# How a minibinder meets a Mycobacteroides Tox-PL domain

The starting design is a 92-residue minibinder that lays its β-sheet against strands and loops of a Tox-PL domain-containing protein from Mycobacteroides.

Target: MEAATGKQQVAATPSEIAKYLVDQGPGSHTVVGVDRAGDMAGHWFNAYYDGKKVWAVDGQTNEILGWPPDMDIPGHPVTNWDMGVPKE

Starting binder: QKKTYNVTLLGSFEHPKGSKVHRSYEVVAVEDGNTYVFIIKVDKDNKILSVLIYELDPDKDKAPPLDVDLSADVGFDVSSLTLDSPKIEINQ

The predicted pose of the binder on its target:
Amino acid sequence: MEAATGKQQVAATPSEIAKYLVDQGPGSHTVVGVDRAGDMAGHWFNAYYDGKKVWAVDGQTNEILGWPPDMDIPGHPVTNWDMGVPKE
Amino acid sequence: QKKTYNVTLLGSFEHPKGSKVHRSYEVVAVEDGNTYVFIIKVDKDNKILSVLIYELDPDKDKAPPLDVDLSADVGFDVSSLTLDSPKIEINQ
Repeated sequence: MEAATGKQQVAATPSEIAKYLVDQGPGSHTVVGVDRAGDMAGHWFNAYYDGKKVWAVDGQTNEILGWPPDMDIPGHPVTNWDMGVPKE
Repeated sequence: QKKTYNVTLLGSFEHPKGSKVHRSYEVVAVEDGNTYVFIIKVDKDNKILSVLIYELDPDKDKAPPLDVDLSADVGFDVSSLTLDSPKIEINQ
């Protein structure tokens, strides 16, 4: 989340994130965060809409996955998703 | 021969202190209706250490990286990725 200036994170389900990007149009993207149950670190990655489908783009893990990616860890399921949206 | 791509910067990630990789950049290029994602990894002096390339295919549920190491063939300055019209350049 190194370039988060001018954005705020809002709670959103995976389906709401996808709809937001589709409504923005081809080439739209945003940062997505997940929190996990228990004493387990969350994670951040980018969502990108190529005009046909939404992709998860993760330069930390070097993975590009379809939507929604499975972000559960055994014993530590995802409890919350959020996305970056422009302030105001 | 070299080719220049207009790209969109999705974001970047700073790796922990002590890592050989200092920062990873995630950029997207569209060429002739094909969408490519590049993950570009640099050291602390912005020397490119590796470039991973992915081709997005709407018929697949993930994009595996192409087996290509372009680090020696890429000759652009990563600081340009934060400009208004970022580009990447790959020598072929």

Binder L10, V28 and L56 gather around target Y48, while binder E26 hydrogen-bonds to target N46. Binder I39, K41, L52 and Y54 meet target N62, and the following binder loop makes backbone bonds with target I64 and G66. Every structure and binding outcome here is computed, not measured. Each round modifies the best design so far.

## Round 1: H15->F/E26->N/I90->V

Binder E26 bonds to target N46 and the G59 backbone and rests on V57; binder H15 and I90 have no steady contacts. The binder bearing these substitutions is predicted to engage the target more tightly, and they are carried forward.

N26 keeps the bond to target N46 and adds the V57 backbone, F15 meets target Q60, and L10 gains a backbone bond to target N46. A shorter, neutral amide probably suits this site, though its effect is not isolated.

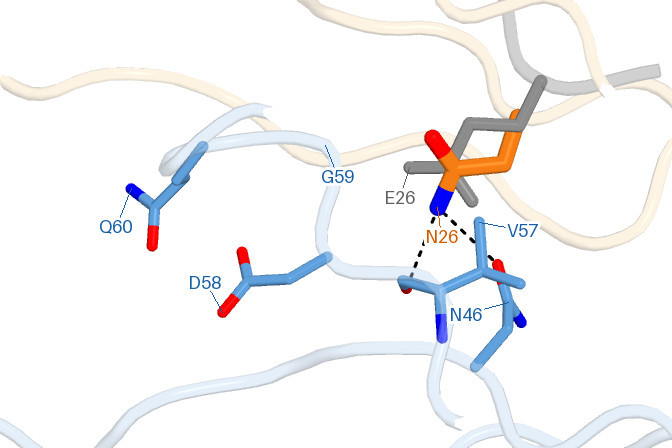
E26->N with the old side chain gray, the new one orange, and target N46, V57, D58, G59 and Q60 blue. Here and below, any dashes link polar atoms that lie close in one sampled model; the discussion ignores those that don't recur across predictions.

## Round 2: L10->Y/V28->L/K41->H

L10 nestles among target H29, N46, Y48 and V57, V28 touches target Y48, and K41 bonds to target N62 and the Q60 backbone. Predicted binding under these substitutions is severely impaired.

No reliable placement emerges, so I can only suspect that larger side chains crowd target Y48.

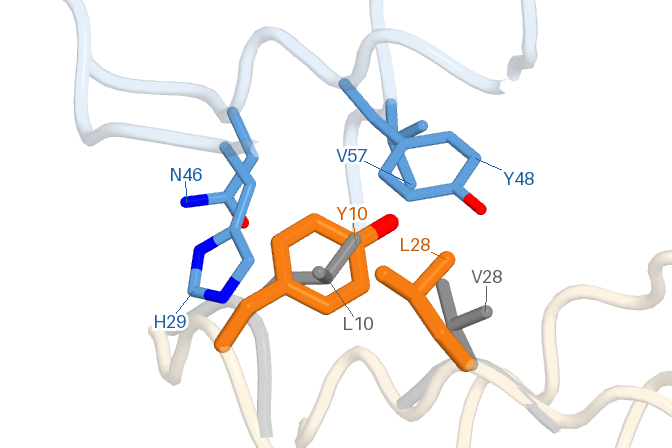
L10->Y/V28->L with target H29, N46, Y48 and V57.

## Round 3: V30->K/D45->N/D67->G/D84->K

V30 grazes target Y48, and the aspartates have no lasting contacts. The thing to know about this set is that it strengthens the modelled interaction, so it stays.

K30 hydrogen-bonds to the backbone of target D50, which lysine's long reach plausibly allows. The other new residues remain unengaged, but removing negative charge could also contribute.

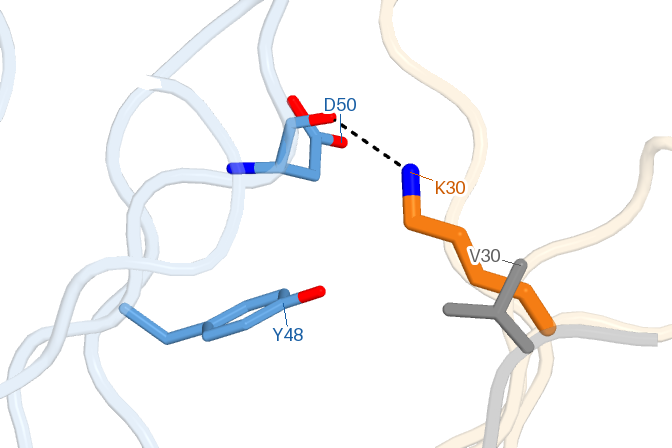
V30->K with target Y48 and D50.

## Round 4: F15->N/K60->D/K62->R

F15 rests on target Q60, K60 makes a backbone bond to target K53, and K62 touches target L65. This binder is predicted to engage about as tightly as the best design so far and is not kept.

N15 hydrogen-bonds to target Q60, while the binder loop loses its bonds to target K53, I64 and G66. Either that loop contributes little or new contacts compensate.

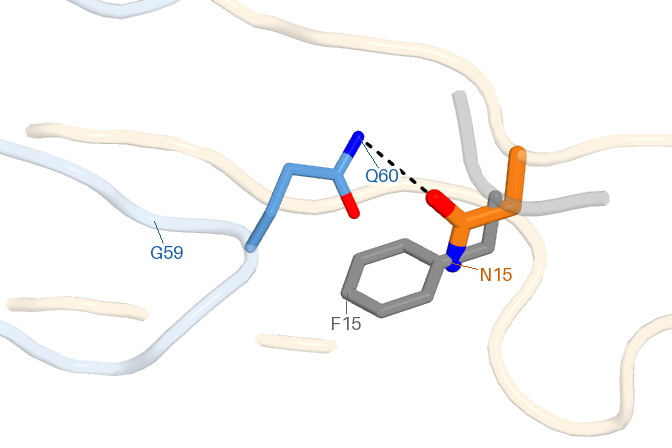
F15->N with target G59 and Q60.

## Round 5: N26->F/S71->K/F76->V

Of these, only N26 contacts the target, bonding to its N46 and V57 backbone. Computed binding is greatly impaired.

F26 lies against target N46, V57 and G59, the binder shifts, and L10 loses hold of target N46. A bulky ring unable to hydrogen-bond probably fits poorly, although F76->V might also disturb the fold.

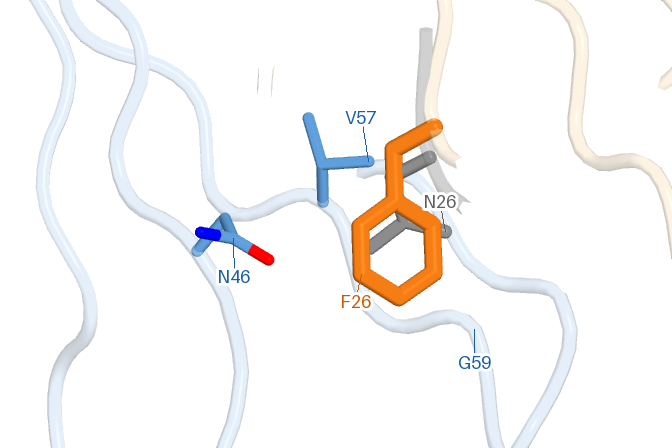
N26->F with target N46, V57 and G59.

## Round 6: L9->G/D57->E

L9 only brushes target H29, as D57 does target W55. This pair sharply weakens the predicted interaction.

Those light contacts persist and explain little, though N26 loses its bond to target V57. Glycine may loosen the strand carrying binder L10.

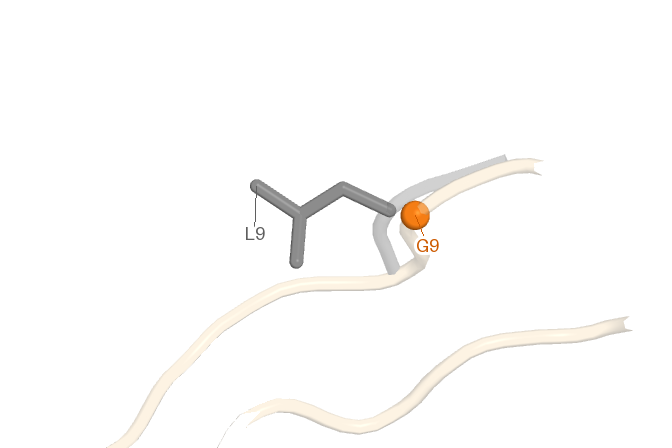
L9->G, with no target residue near enough to draw.

## Round 7: N26->M/P58->D

N26 bonds to target N46 and V57, and P58 leans on target K52. The resulting binder is expected to engage less tightly than the best design so far.

M26 touches target V57 and G59 without hydrogen bonds, F13 leaves target W44, F45 and N46, and D58 approaches the like-charged target D50. Lost bonding and repulsion are both plausible costs.

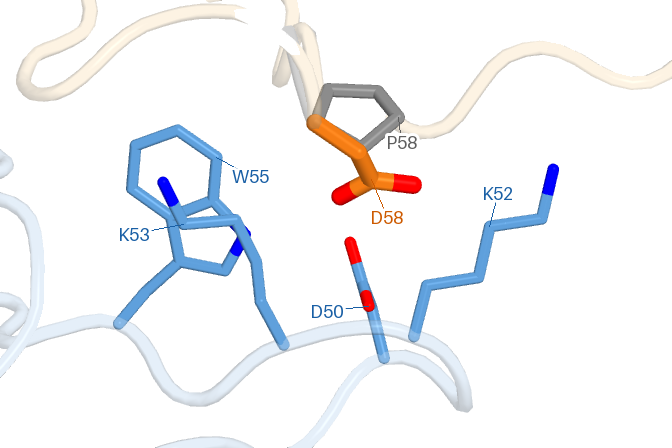
P58->D with target D50, K52, K53 and W55.

## Round 8: L9->K/I53->L

L9 skims target H29, and I53 has no steady partner. Predicted binding is preserved, and the pair is not adopted.

K9 forms a salt bridge with target E2 for no evident gain, perhaps because water competes for exposed charges. Tolerance of lysine fits the idea that position 9 mainly supports its strand.

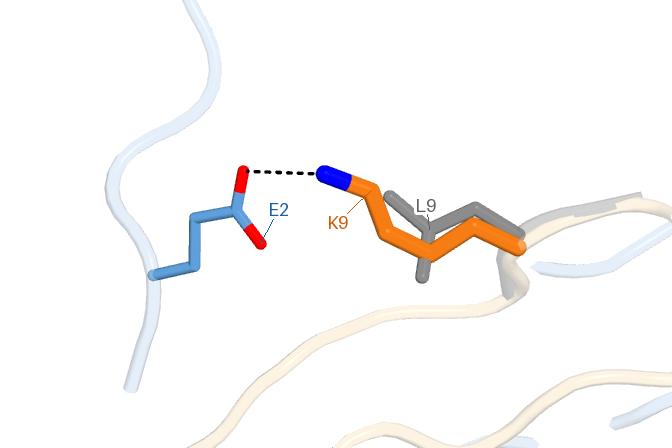
L9->K with target E2.

## Round 9: G11->T/F13->L/L56->I

G11 grazes target N46, F13 covers target W44, F45 and N46, and L56 spans target Y48 and W55. Together the substitutions greatly weaken the modelled interaction.

I56 keeps its partners, but L13 reaches only target W44. T11 brushes target V31 and N46, and L10 loses its backbone bond to the latter. Reduced aromatic coverage and crowding at position 11 are likely contributors.

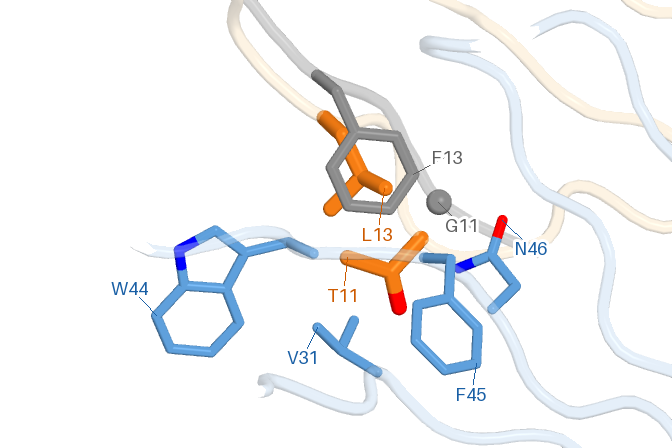
F13->L/G11->T with target V31, W44, F45 and N46.

## Round 10: R23->D/I39->V/L56->V/P58->K

I39 touches target G59 and N62, L56 target Y48 and W55, and P58 target K52; binder R23 is unengaged. This variant is predicted to hold far less tightly than the best design so far.

V39 loses target N62 and V56 loses target Y48, while the other positions' contacts are unchanged. The shorter side chains probably leave gaps.

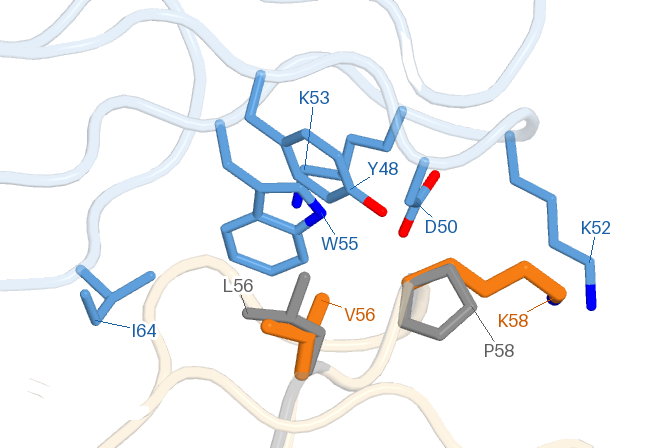
L56->V/P58->K with target Y48, D50, K52, K53, W55 and I64.

## Round 11: G11->T/D61->H

G11 lies just within reach of target N46, and D61 pairs backbones with target G66. Computed binding is badly impaired.

H61 retains that pairing. T11 presses on target N46, and L10 again loses its backbone bond there, suggesting that glycine lets this strand approach closely.

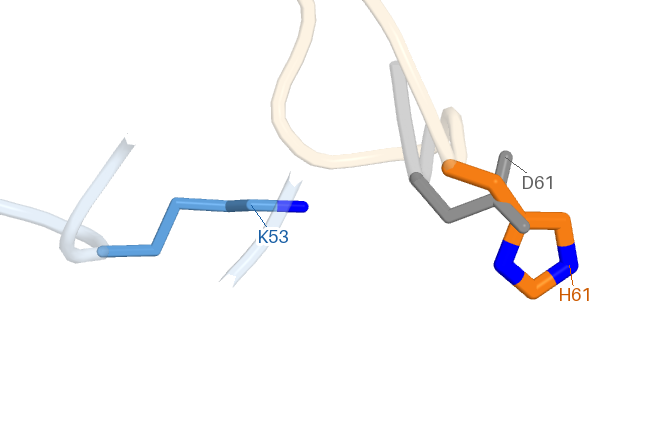
D61->H with target K53.

## Round 12: R23->A/K41->R/K60->S/A63->Q

K41 bonds to target N62, K60 and A63 make backbone bonds to target K53 and I64, and binder R23 has no partner. The combination weakens the predicted interaction.

R41 bonds instead to the backbone of target G59 and Q60, and binder residues 60 to 63 let go. That release may matter, but a similar one is tolerated in round 4, so the cause is unclear.

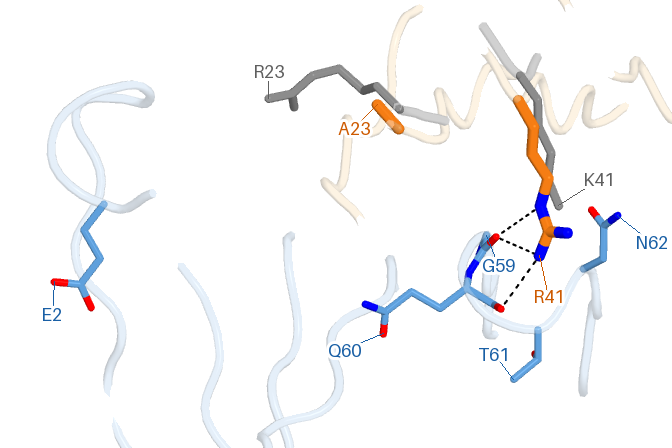
K41->R/R23->A with target E2, G59, Q60, T61 and N62.

## Round 13: K41->Y/Y54->I/K60->Y

K41 and Y54 bond to target N62, Y54 also covers target I64, and K60 bonds to target K53. The substituted binder is expected to engage much less tightly than the best design so far.

Its position is too uncertain to read contacts. Losing the ring and hydroxyl of binder Y54 is one possible cause.

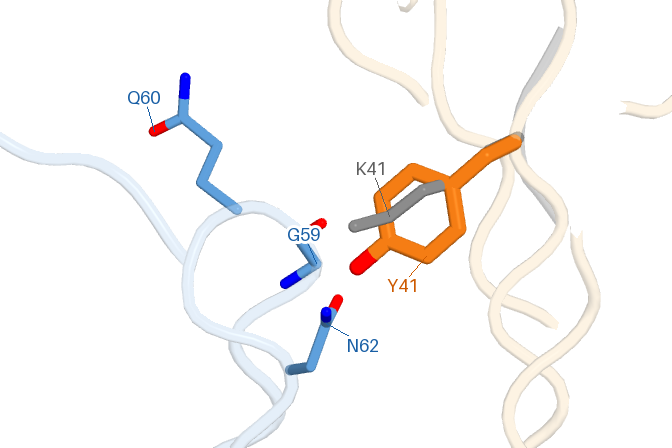
K41->Y laid onto the earlier design's pose, with target G59, Q60 and N62.

## Round 14: F15->L/R23->Y/Y54->Q/D57->W

F15 meets target Q60, Y54 holds target N62 and I64, D57 brushes target W55, and binder R23 is free. Modelled binding is heavily impaired.

The binder docks differently, with L15 on target G27 and D50, Q54 bonded to target N46, and W57 to target Q60. Y54 may help fix the original orientation.

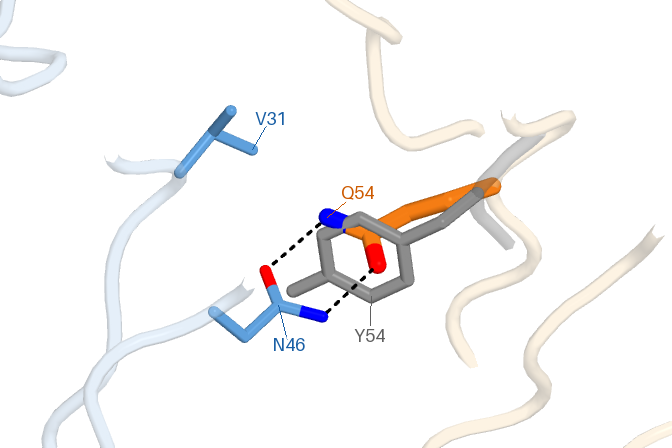
Y54->Q with target V31 and N46, the old binder laid onto the new pose.

## Round 15: R23->Y/K41->H/D61->L

K41 bonds to target N62 and D61 to target G66, while binder R23 lacks steady contact. This set markedly weakens the computed interaction.

The binder again sits differently: H41 meets target G27 and Y48, and L61 grazes target W44. These contacts do not reveal which substitution causes the move.

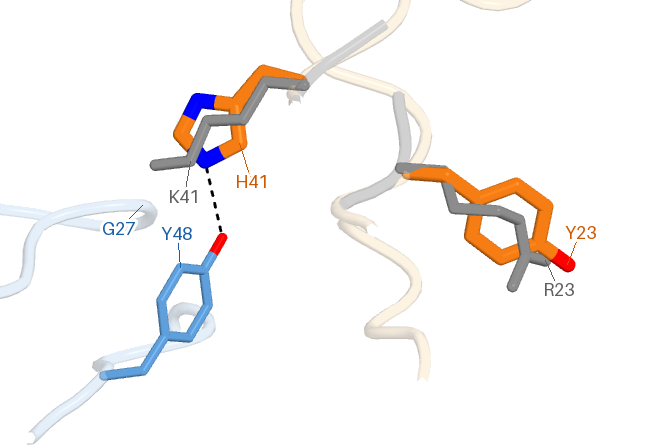
K41->H/R23->Y with target G27 and Y48, the old binder laid onto the new pose.

## Round 16: F15->H/K41->F/L52->R/P58->D

F15 touches target Q60, binder K41 and L52 meet target N62, and P58 rests on target K52. This binder is predicted to engage about as tightly as the best design so far, which stands.

H15 and R52 keep those partners, but F41 loses the hydrogen bond. D58, though near target D50, touches target K52 and K53 and bonds to W55, possibly compensating. Lysine at 41 thus seems replaceable in some settings.

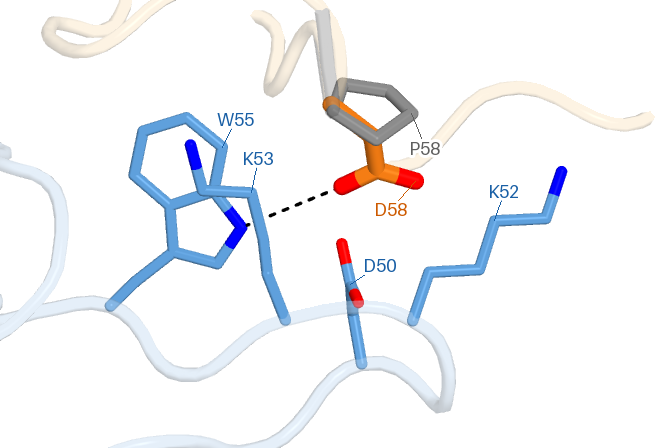
P58->D with target D50, K52, K53 and W55.

## Round 17: K2->R/A72->D

Neither binder residue has a steady target contact. Predicted binding under this pair is improved, and it is kept.

R2 and D72 are equally unengaged, so direct contacts do not explain the gain.

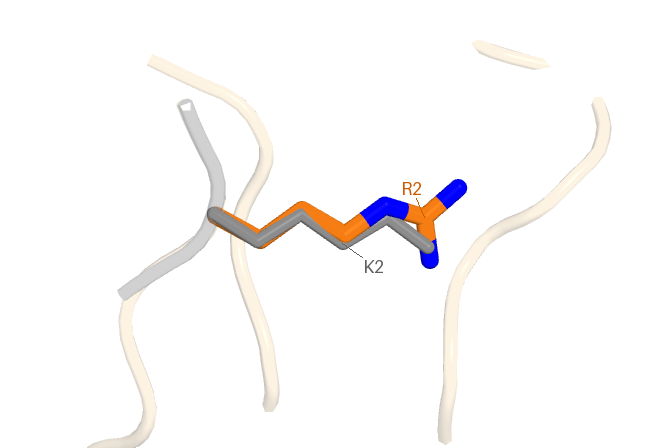
K2->R, with no target residue near enough to draw.

## The resulting design

The best design overall combines rounds 1, 3 and 17. Its interface is confidently modelled, and its predicted binding is far better than the start's.

Final binder: QRKTYNVTLLGSFEFPKGSKVHRSYNVVAKEDGNTYVFIIKVDKNNKILSVLIYELDPDKDKAPPLGVDLSDDVGFDVSSLTLKSPKIEVNQ

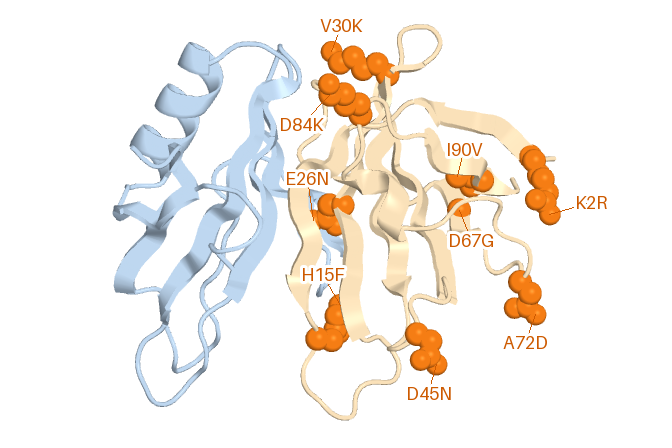
The final complex, with the target pale blue, the binder pale orange and side chains that differ from the start as orange spheres.

## What this target wants

Because the substitutions come in groups, single-position preferences are inferences. The predictions favor a close fit around target N46: leucine at binder position 10, glycine at 11, an aromatic ring at 13 and a short hydrogen-bonding amide at 26. They also favor binder L56 across target Y48 and W55, binder I39 and Y54 beside target N62, and binder K30 reaching the backbone of target D50. Lysine is a sound default at 41, while 15 accepts some polar replacements.

On the binder, the predictions argue against added bulk at 10 and 11, hydrophobic residues at 26, glycine at 9, and smaller side chains at 13, 39, 54 and 56.